The starting design was an 81-residue helical minibinder that laid its first and third helices against a largely helical face of the divalent-cation tolerance protein CutA from Alphaproteobacteria.

Target sequence: MRVLEIWINCPDDETADSIAESLIDLRLAACANKHQPVESSYRWKGNIEFEPEIPLVVKTREDLFDKIVEAVRSIHPYETPSILGVPVEFVNADYRDWVLAETS

Starting design: SEQTREVLRVGKQLVDVRRKFRDEAKAAARAGDVGGIRRALEALMATLEGISRESSPLLQRLVARNAARARRTSERLIAEQ

Predicted complex (target, then binder):
């Protein structure tokens, strides 16, 4: 069972905080890191847009991705939220064991 | 499960509740209005109490953490006045 790092871009602190708390309380994530705001640049309906976003990163089991997507979509205000799963190729064994324990 | 859906529904509700608290507390702080910061906190606490009143232990913990965070934010804003 690999650890999965999931990146979720949130529109504000309140969204990031609520997602992090819900995922941890439901044991869908072992921990969450809320990053400082970034400026997101993207093309939307033919225009280049610039918006501040709050990156939220969680550590979880690889097999929980679909459940996390469902949970995040129920809180996140965007129609198309950015939810990216990055499998962790290398992790120290005691940390992996902790992540697996907290998401069981 | 129904418990999972309720936690997520409350989680969505908390986005709005916390945003309202932030907006009200920061507006009061910009005005130097310590009483306004305290009233914003009291309004948030009343809302959180309503959510927790008949909630599961999981929701009670969620509400308690939100209350603790709001208290810390209020204390910081007041100290900055």
């Amino acid at each position: 069972m690999r650890v999965l790092e999931i990146w979720i871009n949130c529109p504000d602190d309140e969204t990031a905080d609520s997602i992090a708390e819900s995922l941890i309380d439901l044991r869908l994530a072992a921990c969450a890191n809320k990053h400082q705001p970034v400026e997101s640049s993207y093309r939307w309906k033919g225009n280049i847009e610039f918006e501040p976003e709050i990156p939220l990163v969680v550590k979880t089991r690889e097999d929980l991705f679909d459940k996390i997507v469902e949970a995040v979509r129920s809180i996140h205000p965007y129609e198309t939220p950015s939810i990216l799963g990055v499998p962790v190729e290398f992790v120290n064994a005691d940390y992996r064991d902790w992540v697996l324990a907290e998401t069981s | 499960s129904e418990q999972t859906r309720e936690v997520l529904r409350v989680g969505k509700q908390l986005v709005d509740v916390r945003r309202k608290f932030r907006d009200e507390a920061k507006a009061a702080a910009r005005a130097g209005d310590v009483g306004g910061i305290r009233r914003a906190l009291e309004a948030l606490m009343a809302t959180l109490e309503g959510i927790s009143r008949e909630s599961s232990p999981l929701l009670q913990r969620l509400v308690a953490r939100n209350a603790a965070r709001a208290r810390r934010t209020s204390e910081r804003l007041i100290a900055e006045q």

On binder helix 1, T4, V7 and L8 gathered around target L26, while R18, R19 and R22 faced an acidic stretch formed by target D12, E14, D17 and E21. Helix 3 ran alongside target D17, E21 and D25. All structures and effects described here were computed, and none was confirmed by experiment. Each trial mutated the parent sequence, meaning the best design up to that point.

## Trial 1: R65K

R65K left the ranking about the same, and the parent sequence was retained. On helix 3, arginine had formed a salt bridge with target D25, whereas lysine rested against target E21. Other contacts shifted too, and a new bridge from binder R22 to target D12 may have offset the losses.

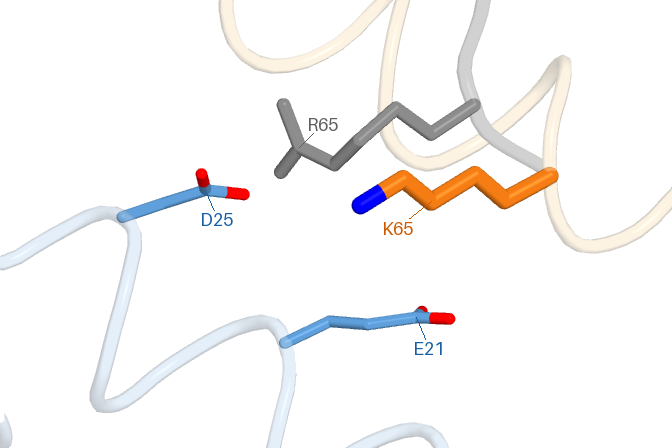
R65K beside target E21 and D25, with the old side chain gray, the new one orange and target residues blue. Here and below, any dashes link polar atoms that lie close in one sampled model; the description keeps to bonds found in a majority of the models.

## Trial 2: R22E

R22E ranked worse. The helix 1 arginine had lain against target E14 and paired with its charge, and the variant could not be placed reliably. A glutamate facing this acidic patch probably replaced attraction with repulsion.

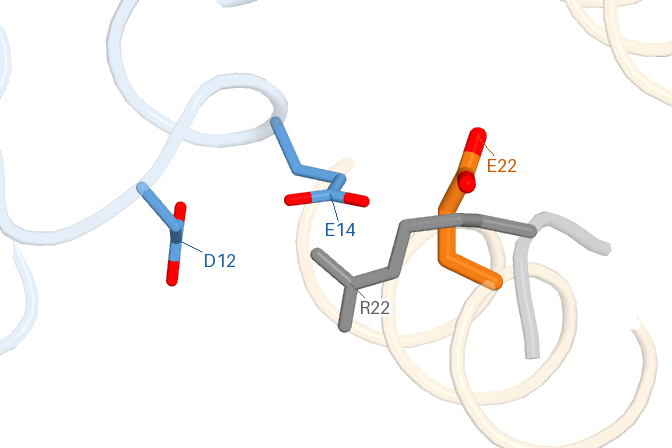
R22E with target D12 and E14.

## Trial 3: R18N, L62D, R65Q

Together, R18N, L62D and R65Q caused a large predicted loss. The arginines had bridged to target D17, E21 and D25, and the leucine had touched E21. No dependable pose emerged, but removing two positive charges and adding a negative one plausibly suited this acidic surface poorly.

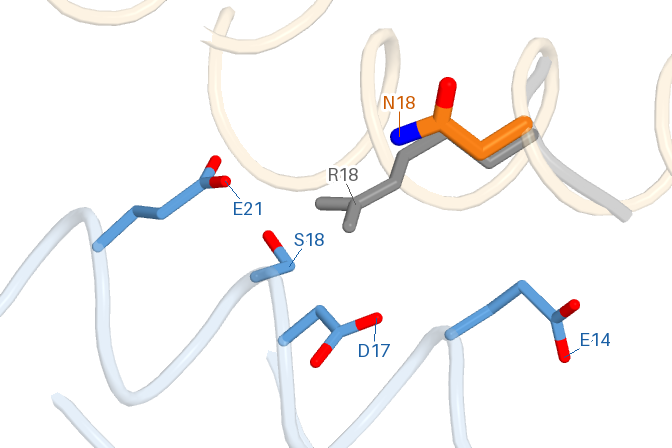
R18N laid onto the earlier pose, with target E14, D17, S18 and E21.

## Trial 4: K12P, R69A

With K12P and R69A, predicted binding was far weaker and the pose uncertain. The lysine had leaned on target I75, and the arginine had paired with target D17 and E21. Proline may have distorted helix 1, and alanine cannot form salt bridges, so either could have been responsible.

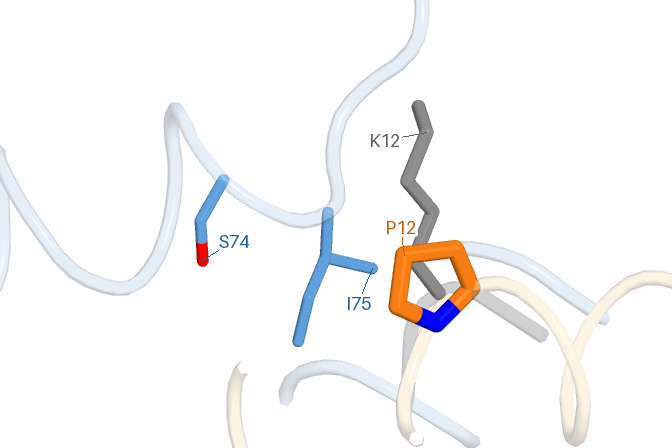
K12P overlaid on the earlier pose, near target S74 and I75.

## Trial 5: G11E, L58V, R69L

The combination of G11E, L58V and R69L ranked far worse and gave no clear placement. Binder G11 had made a backbone hydrogen bond to target S18, an approach that may leave little room for glutamate. The trial also shortened the side chain against target D25 and removed the charge serving target D17 and E21.

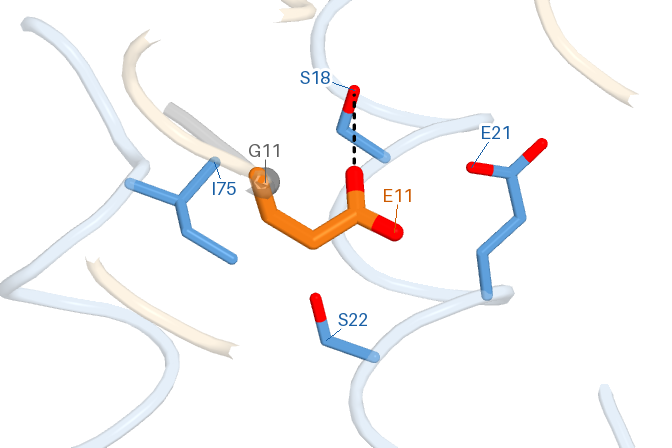
G11E with target S18, E21, S22 and I75.

## Trial 6: L14A, L58I, R65F

The predicted effect of L14A, L58I and R65F was strongly negative. Binder L14 had no consistent target contact, while L58 and R65 had both met target D25. Trading a salt bridge for an aromatic ring was a possible cause, though the mutations were not separated and the pose was unresolved.

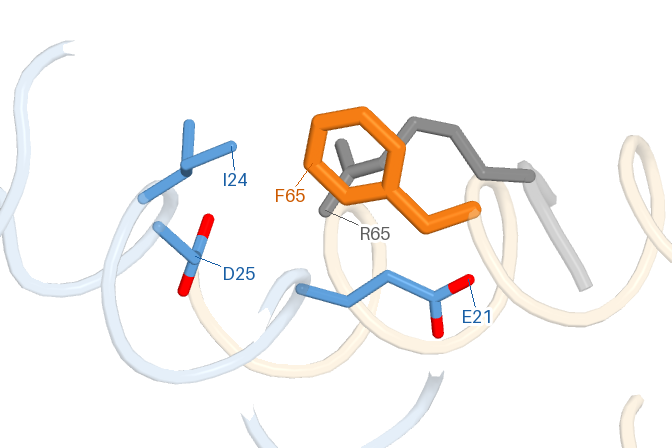
R65F with target E21, I24 and D25.

## Trial 7: L8R, L58F, L62I

L8R, L58F and L62I made predicted binding much weaker. Binder L8 had nestled among target L26, A71 and S74, a mostly nonpolar spot likely to disfavor a charge. The other mutations reshaped side chains that had touched target D25 and E21, and no trustworthy pose was available to distinguish their effects.

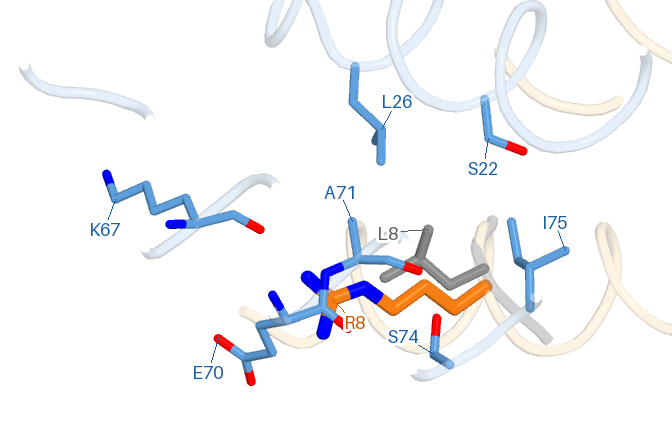
L8R laid onto the earlier pose, with target residues including L26, A71, S74 and I75.

## Trial 8: T4H, V15L

T4H with V15L produced a predicted loss. Histidine still touched target L26, and leucine kept valine's contacts with target E14 and T15 while also reaching S18. Binder R69 came near the like charge of target K34, but the contacts offered no clear explanation. The starting design remained the parent sequence.

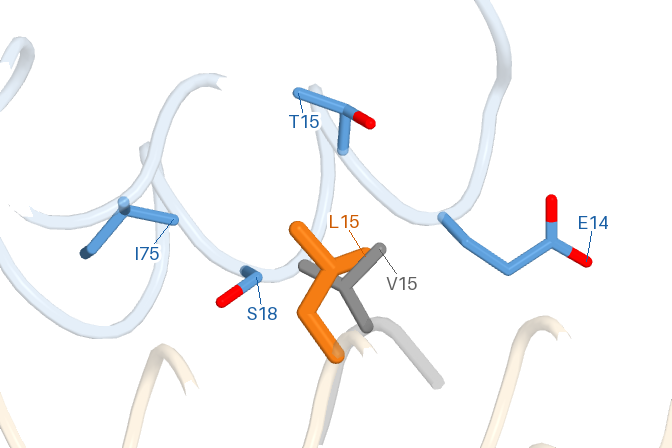
V15L with target E14, T15, S18 and I75.

## Trial 9: D16V, R19S, L58I

D16V, R19S and L58I ranked better, and all three entered the parent sequence. Binder position 16 made no lasting target contact before or after, and isoleucine preserved the packing against target D25. Serine gave up the salt bridge to target D12, while binder R18 lost its bridge to target E21. These contacts did not explain the gain, though removing an aspartate from a binder facing an acidic surface may have helped.

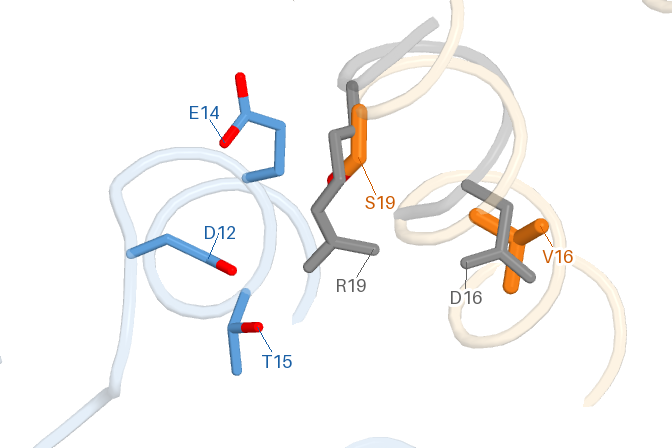
R19S and D16V with target D12, E14 and T15.

## Trial 10: E54N

E54N brought a predicted gain and was carried forward. Neither residue at this binder loop position held a contact with the target. The benefit was presumably indirect, perhaps through loop conformation or reduced negative charge.

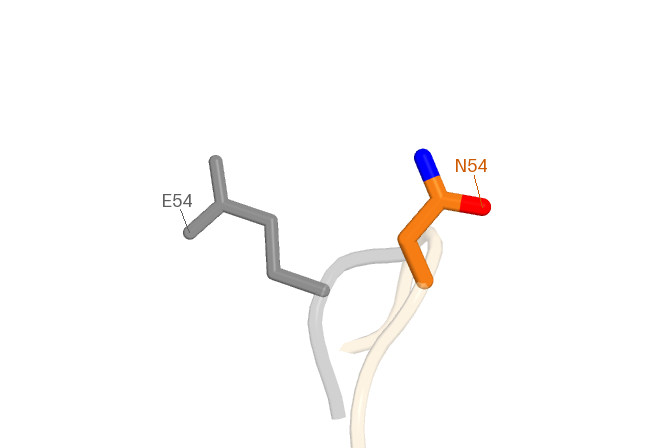
E54N, with no target residue close enough to draw.

## Trial 11: A46R

The predicted effect of A46R was about neutral, so it was not kept. Neither alanine nor arginine engaged the target from this helix 2 site, suggesting that extra positive charge was not useful in itself.

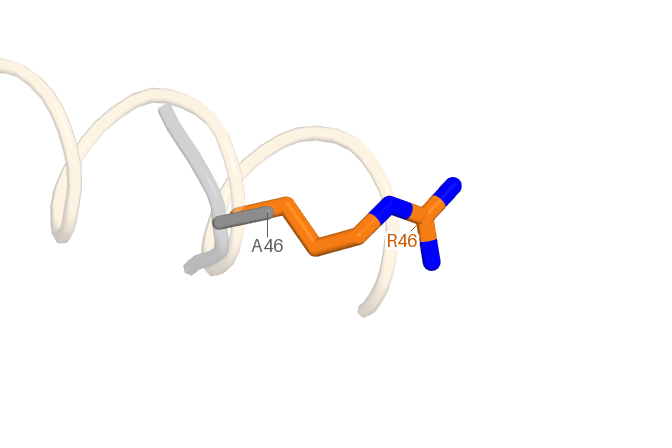
A46R, with no target residue in drawing range.

## Trial 12: K12S, R18K

K12S and R18K ranked level with the parent sequence, which stayed in place. Serine only grazed target I75, where lysine had packed. Binder K18 still touched target E14 but lacked arginine's bridge to D17, and helix 3 lost some packing against target E21 and D17. These contacts appeared dispensable in this background.

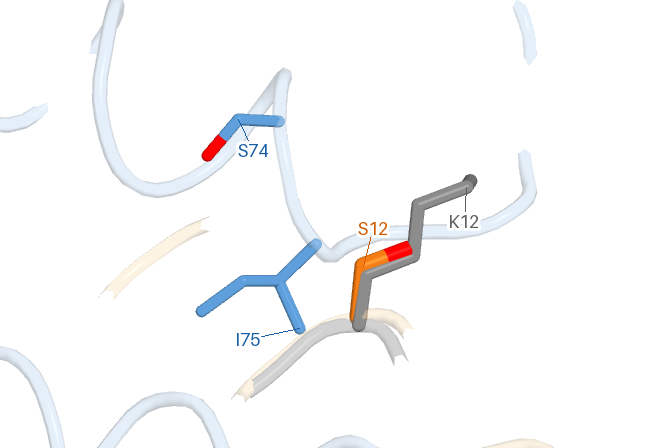
K12S with target S74 and I75.

## Trial 13: L62M

L62M strengthened predicted binding and joined the parent sequence. Leucine had rested on target E21, whereas methionine merely brushed target S22 and D25. Binder R65 gained a salt bridge to E21, so the flexible methionine may have helped by making room for its neighbor.

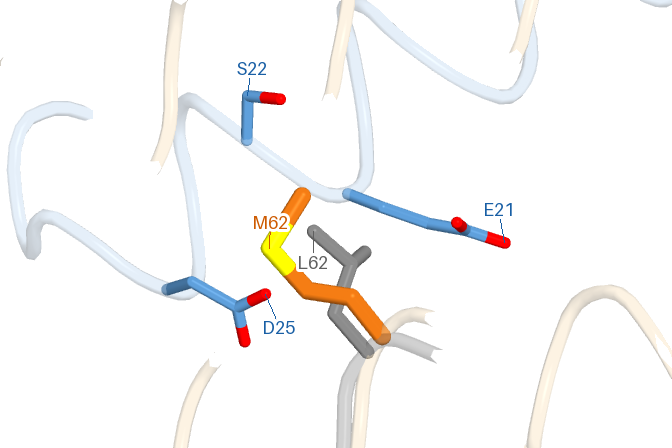
L62M with target E21, S22 and D25.

## Trial 14: K26E, T73K

K26E and T73K had a positive predicted effect, and both were adopted. Neither site, on helices 1 and 3 respectively, had a steady target contact before or after, and binder N66 lost its hydrogen bond to target E21. The contacts left this gain unexplained.

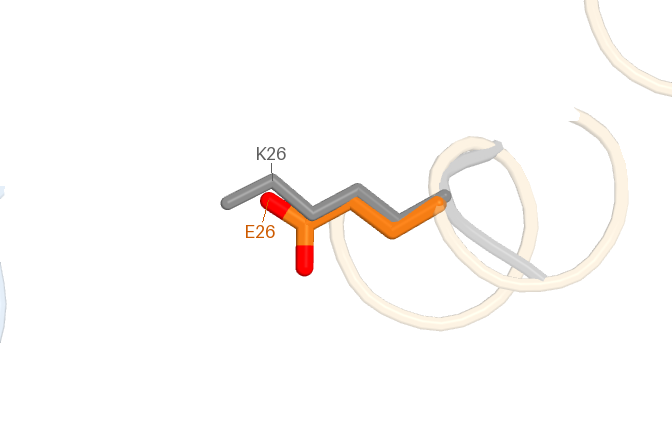
K26E, with no target residue near enough to show.

## Trial 15: R18Y, S19D, R65T

R18Y, S19D and R65T led to a large predicted loss, with no reliable pose. Binder R18 had bridged to target D17, and R65 to target E21 and D25. Besides removing those charges, the trial put an aspartate where serine had skimmed target D12 and E14, probably worsening the charge match further.

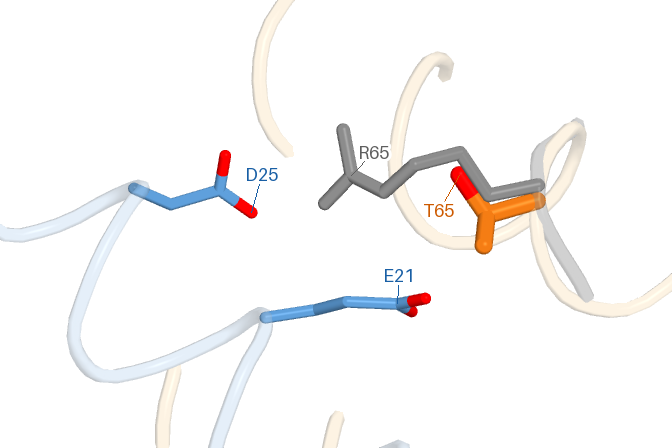
R65T overlaid on the earlier pose, with target E21 and D25.

## Trial 16: L8K

L8K ranked far worse. Leucine had packed against target L26, A71 and I75. Lysine touched target A71 and S74 and formed a salt bridge with E70, but lost L26 and I75, while binder V15 parted from target E14. The new charge pair apparently could not replace the hydrophobic packing.

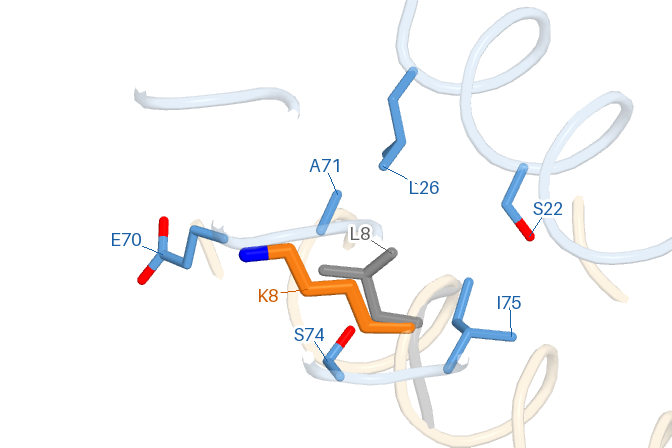
L8K with target S22, L26, E70, A71, S74 and I75.

## Trial 17: R22A

R22A weakened predicted binding and was set aside. Arginine had bridged to target D12 and E14, while alanine scarcely reached E14. Since both alanine and glutamate ranked worse here, the arginine's own interactions likely mattered.

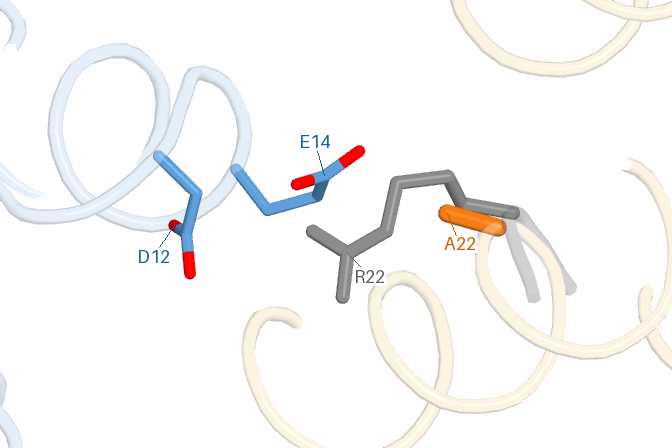
R22A with target D12 and E14.

## The resulting design

The best design came from trial 14 and ranked far better than the start, with a confidently predicted interface. It carried D16V, R19S, K26E, E54N, L58I, L62M and T73K.

Final sequence: SEQTREVLRVGKQLVVVRSKFRDEAEAAARAGDVGGIRRALEALMATLEGISRNSSPILQRMVARNAARARRKSERLIAEQ

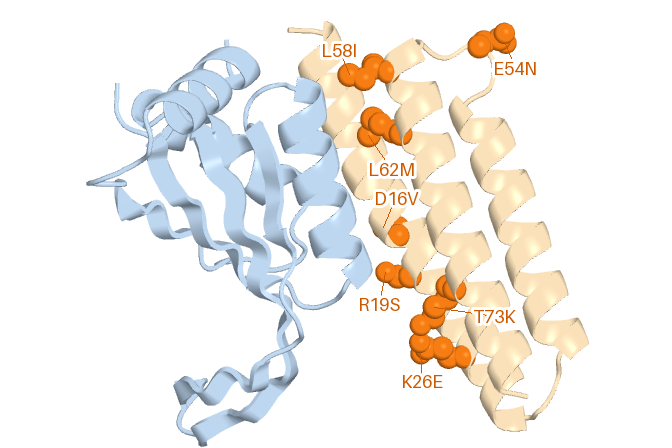
The final complex, with the target pale blue, the binder pale orange and side chains that differ from the start as orange spheres.

Against this target, the predictions favored a hydrophobic anchor combined with well-placed positive charges. The clearest evidence was for leucine at binder position 8, against target L26, A71 and I75, and arginine at 22, beside target D12 and E14. Binder R18, R65 and R69 covered target D17, E21 and D25. Lysine was tolerated at 18 and 65, whereas uncharged replacements at these three sites appeared only in combinations that ranked far worse.

Methionine was preferred to leucine at binder position 62, and asparagine to glutamate at loop position 54. Keeping binder G11 and V15 small and helix 1 free of proline also fit the predictions, though that evidence came only from combined mutations. The main things to avoid were a lysine or similar charge at the position 8 anchor, loss of R22, and acidic side chains facing the target's acidic stretch.